Designing a nanobody against a nematode galectin

The target is a galectin from Caenorhabditis briggsae, possibly just one domain of the protein. The site is a face of strands, rich in aromatic side chains and bordered by loops carrying polar and charged ones.

Target sequence: MRFIEKKVWLSVLNHFPNSNDFDRTYNYLVEIENKWSDVFFFDNSLKDIFLTISLRPAEKMIVYNTFISNEDQGFWDTQDIRFVPLKEASKIEMEIKVDESAFEILINQKYIMYFSHRIVPS

Starting nanobody: EVQLQASGGGLVQAGGSLRLSCAASRSDPYPFEMGWYRQAPGKQRELVASIDVTLRTNYPDSVKGRFAISRDNAENTVYLQMNSLKPEDTAVYYCNTEDTGGRQFWGQGTQVTVSS

Here is the predicted structure of the unmutated complex.
Amino acid sequence: MRFIEKKVWLSVLNHFPNSNDFDRTYNYLVEIENKWSDVFFFDNSLKDIFLTISLRPAEKMIVYNTFISNEDQGFWDTQDIRFVPLKEASKIEMEIKVDESAFEILINQKYIMYFSHRIVPS
Amino acid sequence: EVQLQASGGGLVQAGGSLRLSCAASRSDPYPFEMGWYRQAPGKQRELVASIDVTLRTNYPDSVKGRFAISRDNAENTVYLQMNSLKPEDTAVYYCNTEDTGGRQFWGQGTQVTVSS
Repeated sequence: MRFIEKKVWLSVLNHFPNSNDFDRTYNYLVEIENKWSDVFFFDNSLKDIFLTISLRPAEKMIVYNTFISNEDQGFWDTQDIRFVPLKEASKIEMEIKVDESAFEILINQKYIMYFSHRIVPS
Repeated sequence: EVQLQASGGGLVQAGGSLRLSCAASRSDPYPFEMGWYRQAPGKQRELVASIDVTLRTNYPDSVKGRFAISRDNAENTVYLQMNSLKPEDTAVYYCNTEDTGGRQFWGQGTQVTVSS
């Protein structure tokens, strides 16, 4: 399995997931540089963030959420929290798969999260 | 403790321009949203401009078309270009960040004075 090394909090996918993204696997080696280190999947045209993965080593947790916006304002949806023994100033392996229903996130080949799409085609 | 470093204030004549900048440290929570607020003596602090990681911006009507906010996501730095300045723009300008947990962080402020 090949990893693309990431320094923290870069946009990974700049469009809403569609059939061209399904069955693809995104592999990242993410360096935790900030107190919280965040990864964002967003649509440039709509300013929505379909998935935020917030790595919080001092709190020993990962927080998953969605940011929904319109032209004038936006709001965070409900946080999904998983307790994971992260270390500050470390690198983590992040494998992300996406299909029509969900993101599947695997951290360090051990901690798995299924994050159902909260932003869906109408 | 978050340490926001703002610069670029000063004295300028009406109709002039100033550019403010502000950077967040890598030891801080990643700044999902960055922005500028201002406070004149005897007034409440008010939003001037904001920008998030997706480059979505927000401006009140009082500055629309005159002020432009931008950010460098790689350097966690936000900029405010202020054009066509008016005496009413005189205030202390504060940079601000918000993390994905909704916590807000503030800089020390920089004085902007617009003379008529």

Numbering runs sequentially along each chain, without an antibody scheme. Every structure and outcome here comes from computation, and no affinity has been measured. Each candidate makes a few swaps in the nanobody and is compared with the parent, the best design so far.

We begin with Y to Q at position 30, in CDR1, and T to L at position 100, in CDR3. The tyrosine rests on the target's W9, D38 and F40, while the threonine lies against its F40 and W76 and hydrogen-bonds to its R56. This candidate ranks far lower, with no reliable placement on the target. Losing either the ring or the hydroxyl could be responsible.

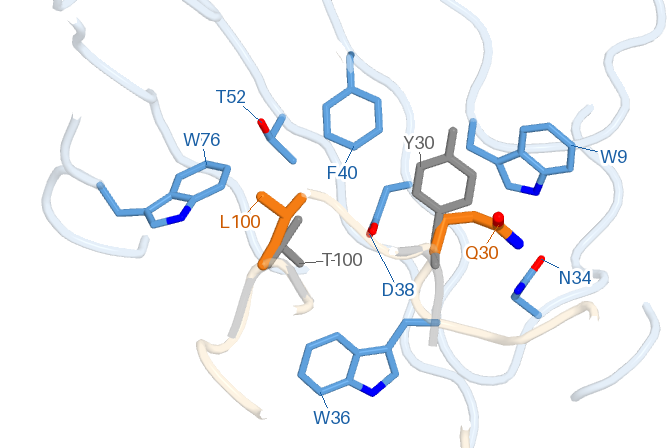
Y to Q at 30 and T to L at 100, laid onto the parent's pose near target W9, F40 and W76, with old side chains gray, new ones orange and target residues blue. Throughout, dashed lines are the polar contacts of just the one model drawn; the text follows the consensus of the predictions, so the two can differ.

Next come R to V at position 26, Y to H at 30 and T to S at 100. The CDR1 arginine leans on the target's W9, and its backbone bonds to target N34. The other two touch what we just saw. The candidate scores below the parent, and its pose is again uncertain. Keeping a ring and a hydroxyl is evidently not enough in this combination.

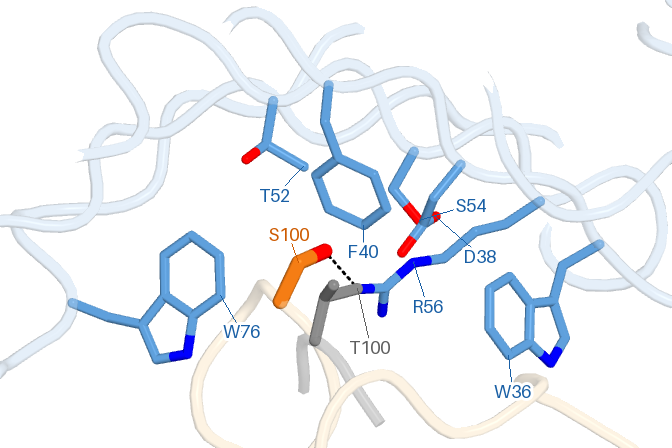
T to S at 100, with target D38, F40, R56 and W76.

Now take E to A at position 33, D to I at 52 and N to K at 58. Only the aspartate, in CDR2, reaches the target, grazing its F67. The set is predicted to be advantageous, and all three swaps enter the parent. I52 packs against target F67, K58 bonds to the backbone of target D72, and A33 makes no lasting contact. Removing two acids and adding a base plausibly suits a hydrophobic patch beside an acidic loop, though we cannot apportion the credit.

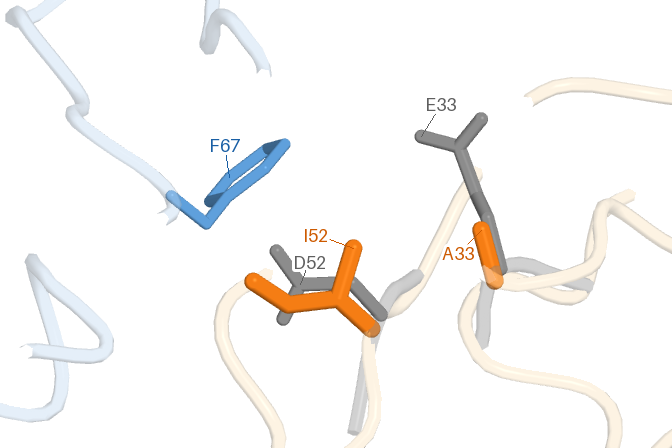
D to I at 52 and E to A at 33, with target F67.

On this parent we try Y to Q at position 30 and T to E at 100. Y30 now touches the target's W9, N34 and F40, with a backbone bond to its W36. T100 still meets target F40 and W76, and bonds to target D38, S54 and R56. The result ranks far lower and yields no trustworthy pose. A longer, acidic side chain may fit poorly beside target D38, but the tyrosine is gone too.

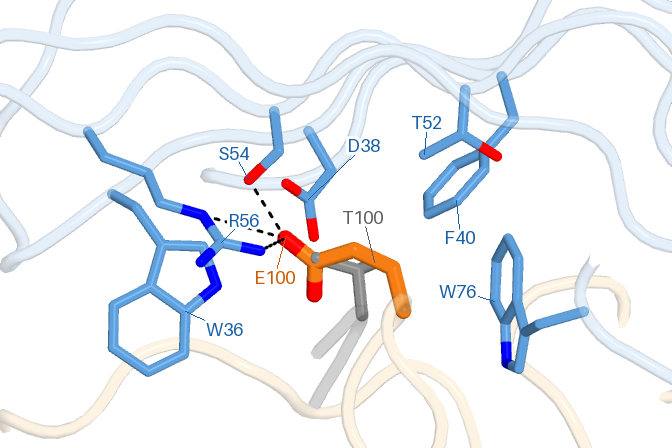
T to E at 100, with target D38, F40, S54, R56 and W76.

Consider P to G at position 29 and T to D at 54. The proline sits against the target's K35 and W36. The CDR2 threonine nestles among target F42, L46 and I49, bonding to the backbone of L46. These swaps are predicted to be damaging. G29 only brushes target W36, and D54 makes no consistent contact. A charge probably suits that hydrophobic patch badly, and glycine may loosen CDR1.

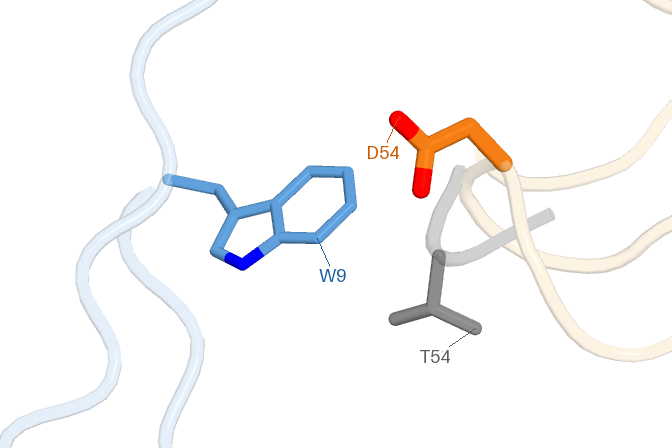
T to D at 54, with the old binder laid onto the new pose and target W9 drawn.

The next candidate has D to S at position 28 and Y to D at 30. D28 makes backbone bonds to the target's N34 and K35, and Y30 lies on its W9, N34 and F40. The pair is predicted to be tolerated, scoring about level, so the parent stays. S28 grazes target K35, and D30 forms a salt bridge with it. The tyrosine looks replaceable, which shifts suspicion for the earlier losses toward position 100.

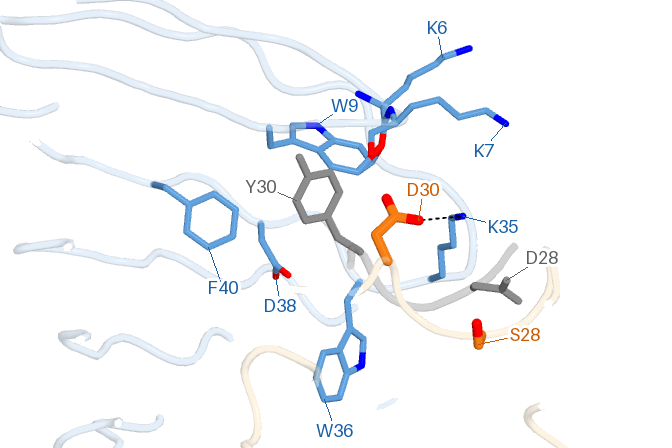
Y to D at 30 and D to S at 28, with target W9, K35, W36 and F40.

We turn to R to Y at position 56, in CDR2, and G to D at 101, in CDR3. The arginine bonds to the target's S69 and the backbone of its N70 and E71. The glycine just skims target W36, R56 and Q79. This candidate scores above the parent and replaces it. The pose shifts, with Y56 packing on target L46 and K47, while D101 forms a salt bridge with target R56 and a hydrogen bond to target Q79. A ring against aliphatic carbons and an acid against a base both make sense, and either may help.

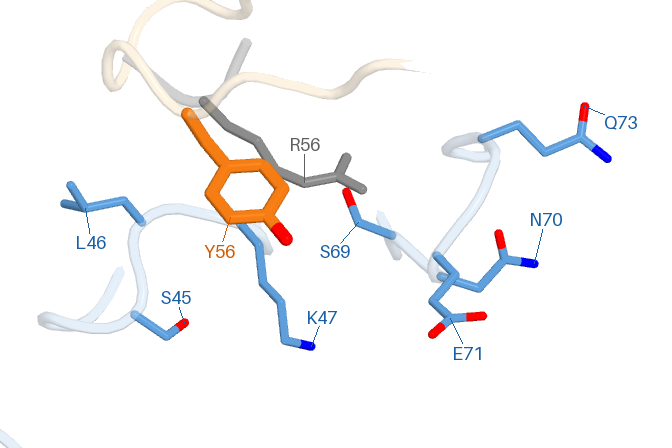
R to Y at 56, with target L46, K47, S69, N70 and E71.

Then we have T to V at position 54, K to Y at 58 and R to N at 103. T54 touches the target's F42 and L46 and keeps its bond to the L46 backbone. K58 bonds to the backbone of target N70 and Q73, and R103, in CDR3, brushes target W36. The combination ranks far lower. The binder moves, and none of the new residues holds a contact. Valine has threonine's shape without its hydroxyl, so lost hydrogen bonding, here or at 58, is a likely cause.

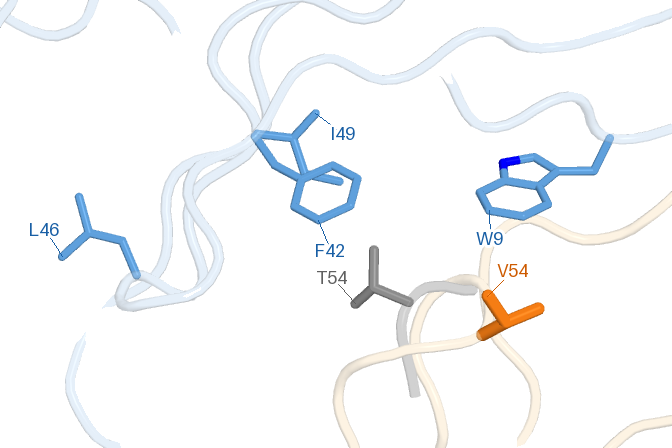
T to V at 54, with target W9, F42, L46 and I49.

Another candidate pairs T to F at position 54 with G to P at 102. The threonine sits by the target's F42 and L46, and the CDR3 glycine scarcely reaches its W76. The prediction is strongly damaging. In a shifted pose, P102 packs on target W76, while F54 ends up against target W9. The ring may be too large for the threonine's niche, though proline could also strain CDR3.

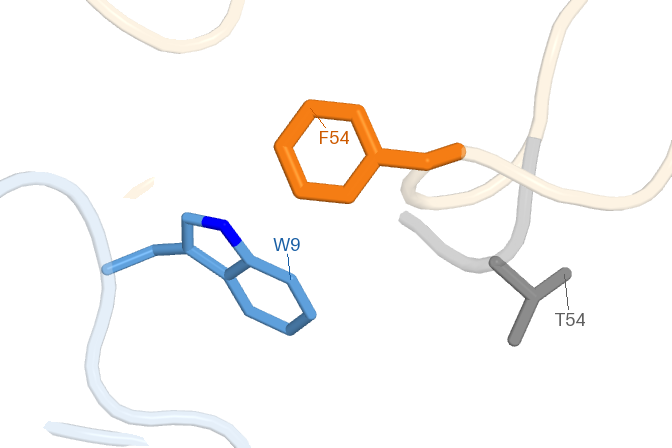
T to F at 54, with the old binder laid onto the new pose and target W9 drawn.

What about P to M at position 31 and D to E at 99? The CDR1 proline has no regular contact, and the CDR3 aspartate lightly touches the target's W36 and W76. The candidate scores far below the parent. M31 remains out of contact and E99 packs on target W36, while the binder's P29 leaves that tryptophan and its D101 loses the bond to target Q79. These changes hardly explain so large a drop, and altered loop shape is only a guess.

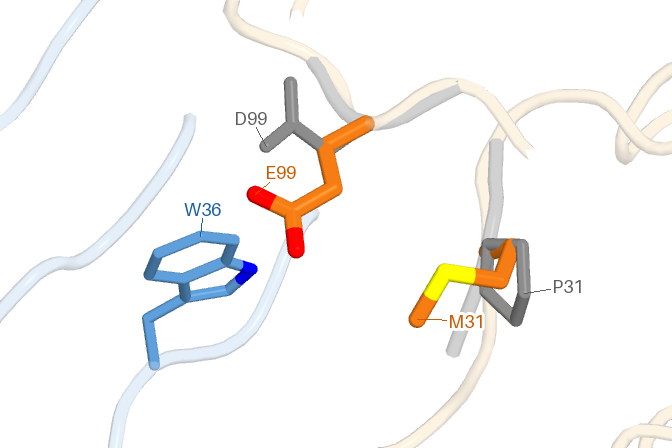
D to E at 99 and P to M at 31, with target W36.

Now we make F to H at position 32 and Y to F at 56. The CDR1 phenylalanine is surrounded by the target's F40, I49, F67 and W76, and Y56 lies on its L46 and K47. This ranks far lower, and no dependable pose emerges. A polar ring in that hydrophobic cluster is the likelier culprit, although the tyrosine's lost hydroxyl may count too.

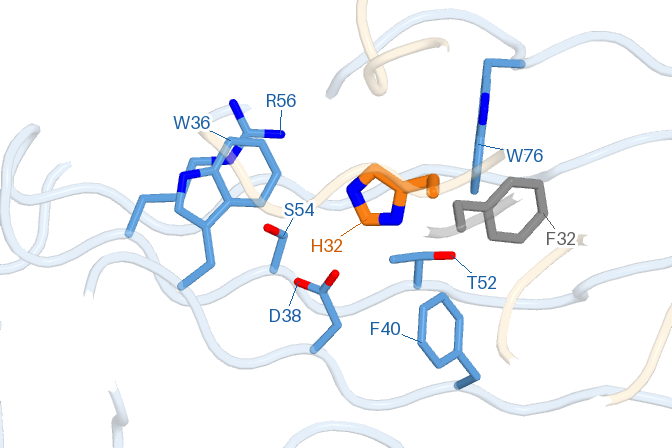
F to H at 32, with target residues including W36, F40 and W76.

Next are Y to V at position 30 and I to V at 52. In this parent the tyrosine touches the target's E5 and W9, and the isoleucine its K47. The candidate ranks about equal and is not kept. V30 grazes target N34 and D38, and V52 grazes target L46. Neither larger side chain appears essential.

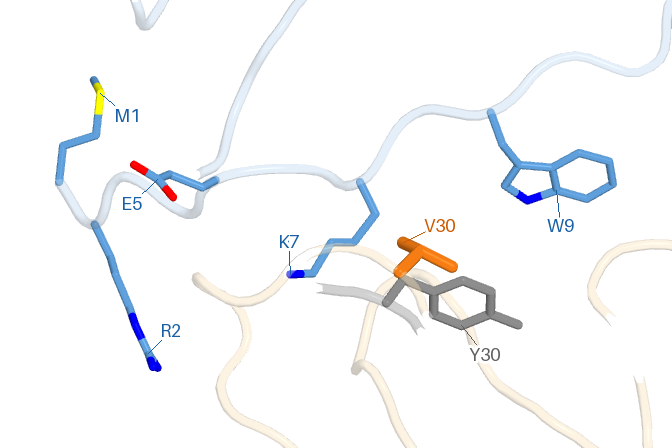
Y to V at 30, with target E5, K7 and W9.

We then combine S to N at position 27, F to Y at 32 and G to P at 102. The CDR1 serine has no stable contact, F32 fills the target's aromatic cluster, and G102 skims its W76. The set is predicted to be severely damaging, leaving the pose unresolved. The cluster may have no room for a hydroxyl, but this proline has already appeared in a low-ranking candidate.

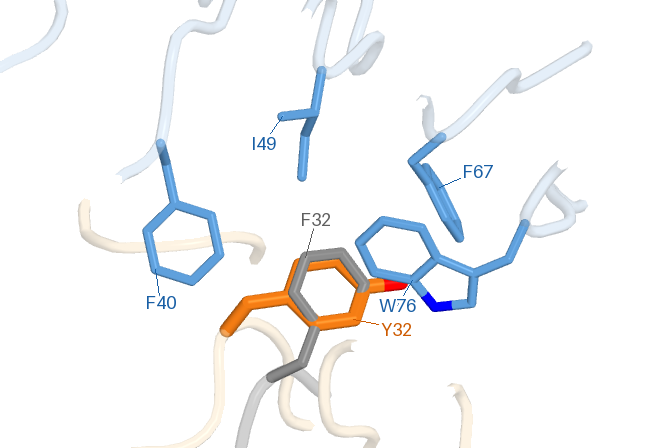
F to Y at 32, with target F40, I49, F67 and W76.

Here is I to V at position 52 again, with Y to N at 56. Both old residues touch the target's K47, and the tyrosine also covers its L46. The candidate scores below the parent. The pose moves, V52 loses contact, and N56 only brushes those two target residues. Since valine was tolerated before, the missing ring is the probable cause.

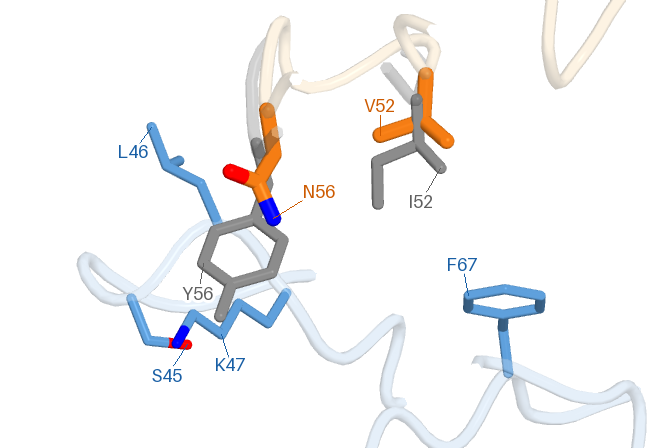
Y to N at 56 and I to V at 52, with target L46, K47 and F67.

Take L to G at position 55, in CDR2, and E to Q at 98, in CDR3. The leucine has no persistent contact, and the glutamate hydrogen-bonds to the target's W76. This candidate ranks higher and becomes the parent. G55 stays clear of the target, while Q98 bonds to target Q73. As the pose shifts, the framework's Y37 settles against target D72 and Q73, bonding to D72. Removing a charge may ease the approach to that acidic loop, or glycine may relax the CDR2 turn.

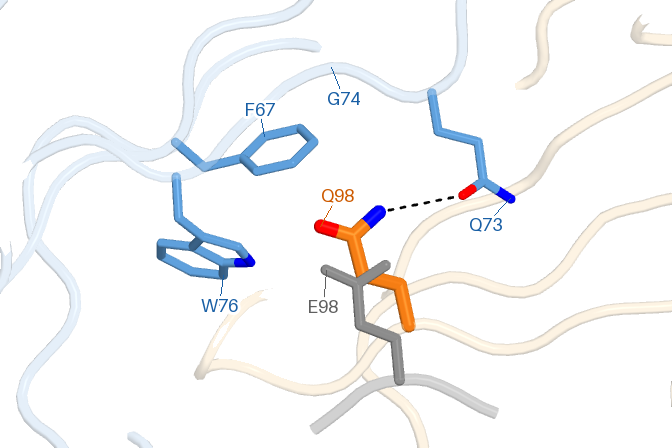
E to Q at 98, with target F67, Q73, G74 and W76.

We follow with P to S at position 29 and K to N at 58. The proline rests on the target's W36, and the lysine bonds to the backbone of its N70 and D72. The swaps are predicted to be tolerated, without displacing the parent. S29 keeps the tryptophan contact, and N58 bonds to the backbone of target N70, E71 and D72. Hydrogen bonding seems to matter more here than positive charge.

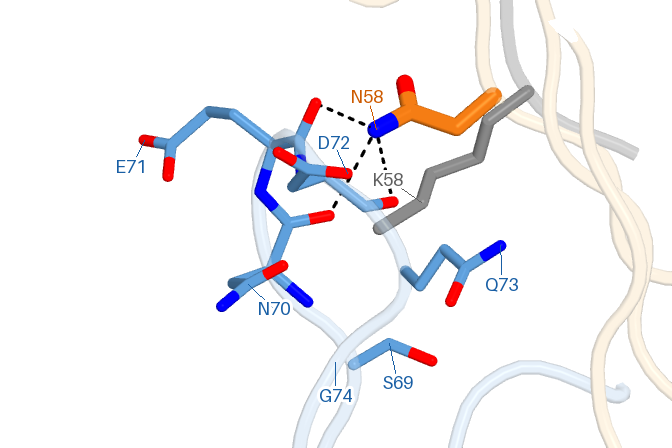
K to N at 58, with the target loop from S69 to G74.

Now come F to G at position 32 and T to L at 54. F32 occupies the target's aromatic cluster, and T54 sits by its F42 and L46, bonded to the L46 backbone. The result scores far below the parent. G32 hardly reaches target W76, while L54 packs against target F40, F42, L46 and I49 but has no hydrogen bond. The added packing apparently cannot make up for the lost ring and hydroxyl.

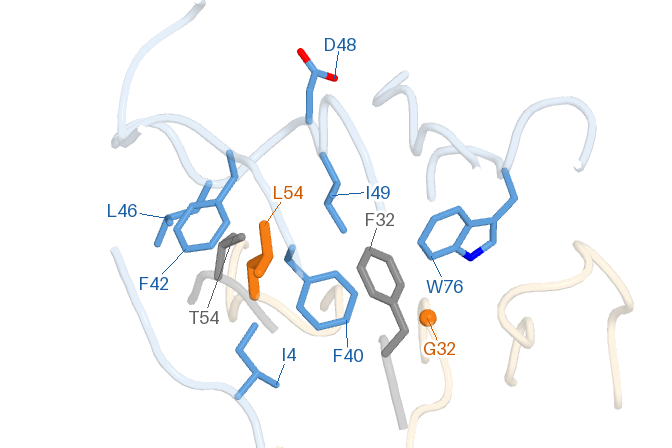
T to L at 54 and F to G at 32, with target F40, F42, L46, I49 and W76.

We revisit P to S at position 29 and K to N at 58, adding T to A at 57. P29 touches the target's W36, K58 holds the backbone of its N70 and D72, and T57, in CDR2, has no regular partner. The ranking is essentially unchanged, and the parent stands. S29 still meets target W36, N58 bonds to the backbone of target E71 and D72, and A57 stays out of contact, suggesting this threonine contributes little.

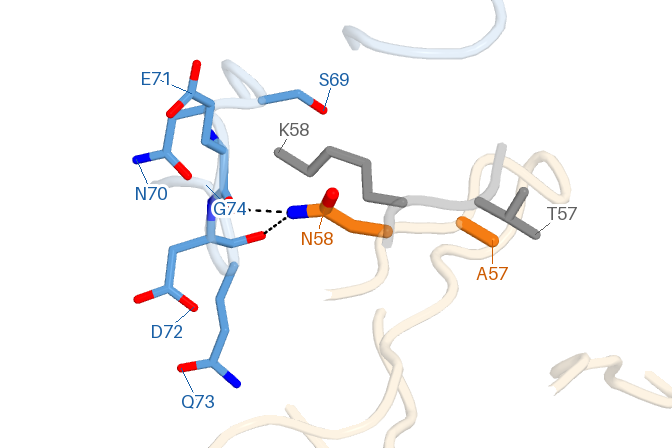
K to N at 58 and T to A at 57, with the target loop from S69 to G74.

Consider Y to R at position 56 with T to L at 100. The tyrosine lies on the target's L46 and K47, and the threonine on its F40 and W76. The pair is predicted to be heavily damaging. The binder's R56 keeps those neighbours and bonds to the backbone of target E71, while L100 adds contact with target D38. But the pose shifts, and the framework's Y37 loses target D72 and Q73. Leucine's bulk may push the binder aside, though the reversion at 56 could share the blame.

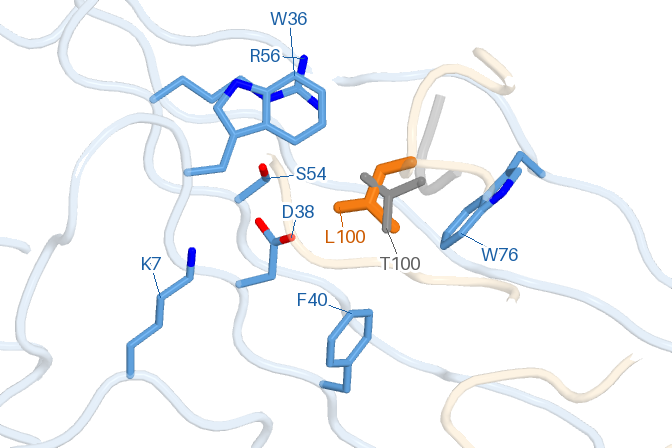
T to L at 100, with target D38, F40, R56 and W76.

The best design overall carries E to A at 33, D to I at 52, L to G at 55, R to Y at 56, N to K at 58, E to Q at 98 and G to D at 101. It ranks far higher than the start, and its interface is predicted with confidence.

Final nanobody: EVQLQASGGGLVQAGGSLRLSCAASRSDPYPFAMGWYRQAPGKQRELVASIIVTGYTKYPDSVKGRFAISRDNAENTVYLQMNSLKPEDTAVYYCNTQDTDGRQFWGQGTQVTVSS

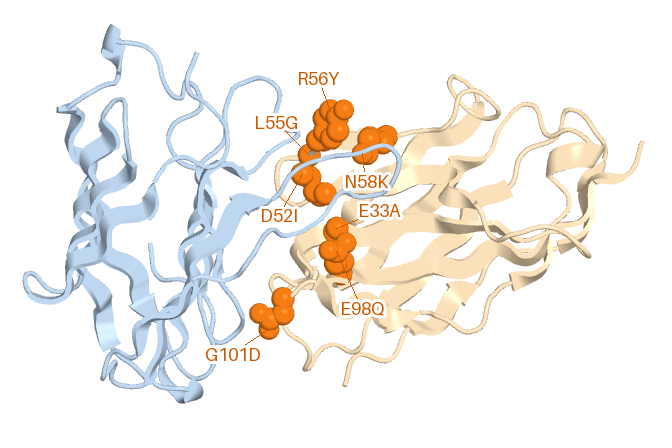
The final complex, with the target pale blue, the binder pale orange and side chains that differ from the start as orange spheres.

So what does this target want? The predictions favor phenylalanine at binder position 32, against target F40, I49, F67 and W76, flanked by small threonines. T54 packs by target F42 and bonds to the L46 backbone, and T100 fits against target F40 and W76. Every candidate altering one of these three ranks lower, though always with other swaps alongside.

Around that core, the models favor an aliphatic residue at 52, tyrosine at 56 over target L46 and K47, and aspartate at 101 facing target R56 and Q79. The target's loop from N70 to Q73 suits hydrogen-bonding partners: lysine or asparagine at 58, glutamine at 98, N96 and the framework's Y37. Positions 28, 29, 30 and 57 allow some variation. The predictions argue against a polar or missing ring at 32, added bulk or charge at 54 and 100, and, less clearly, proline at 102.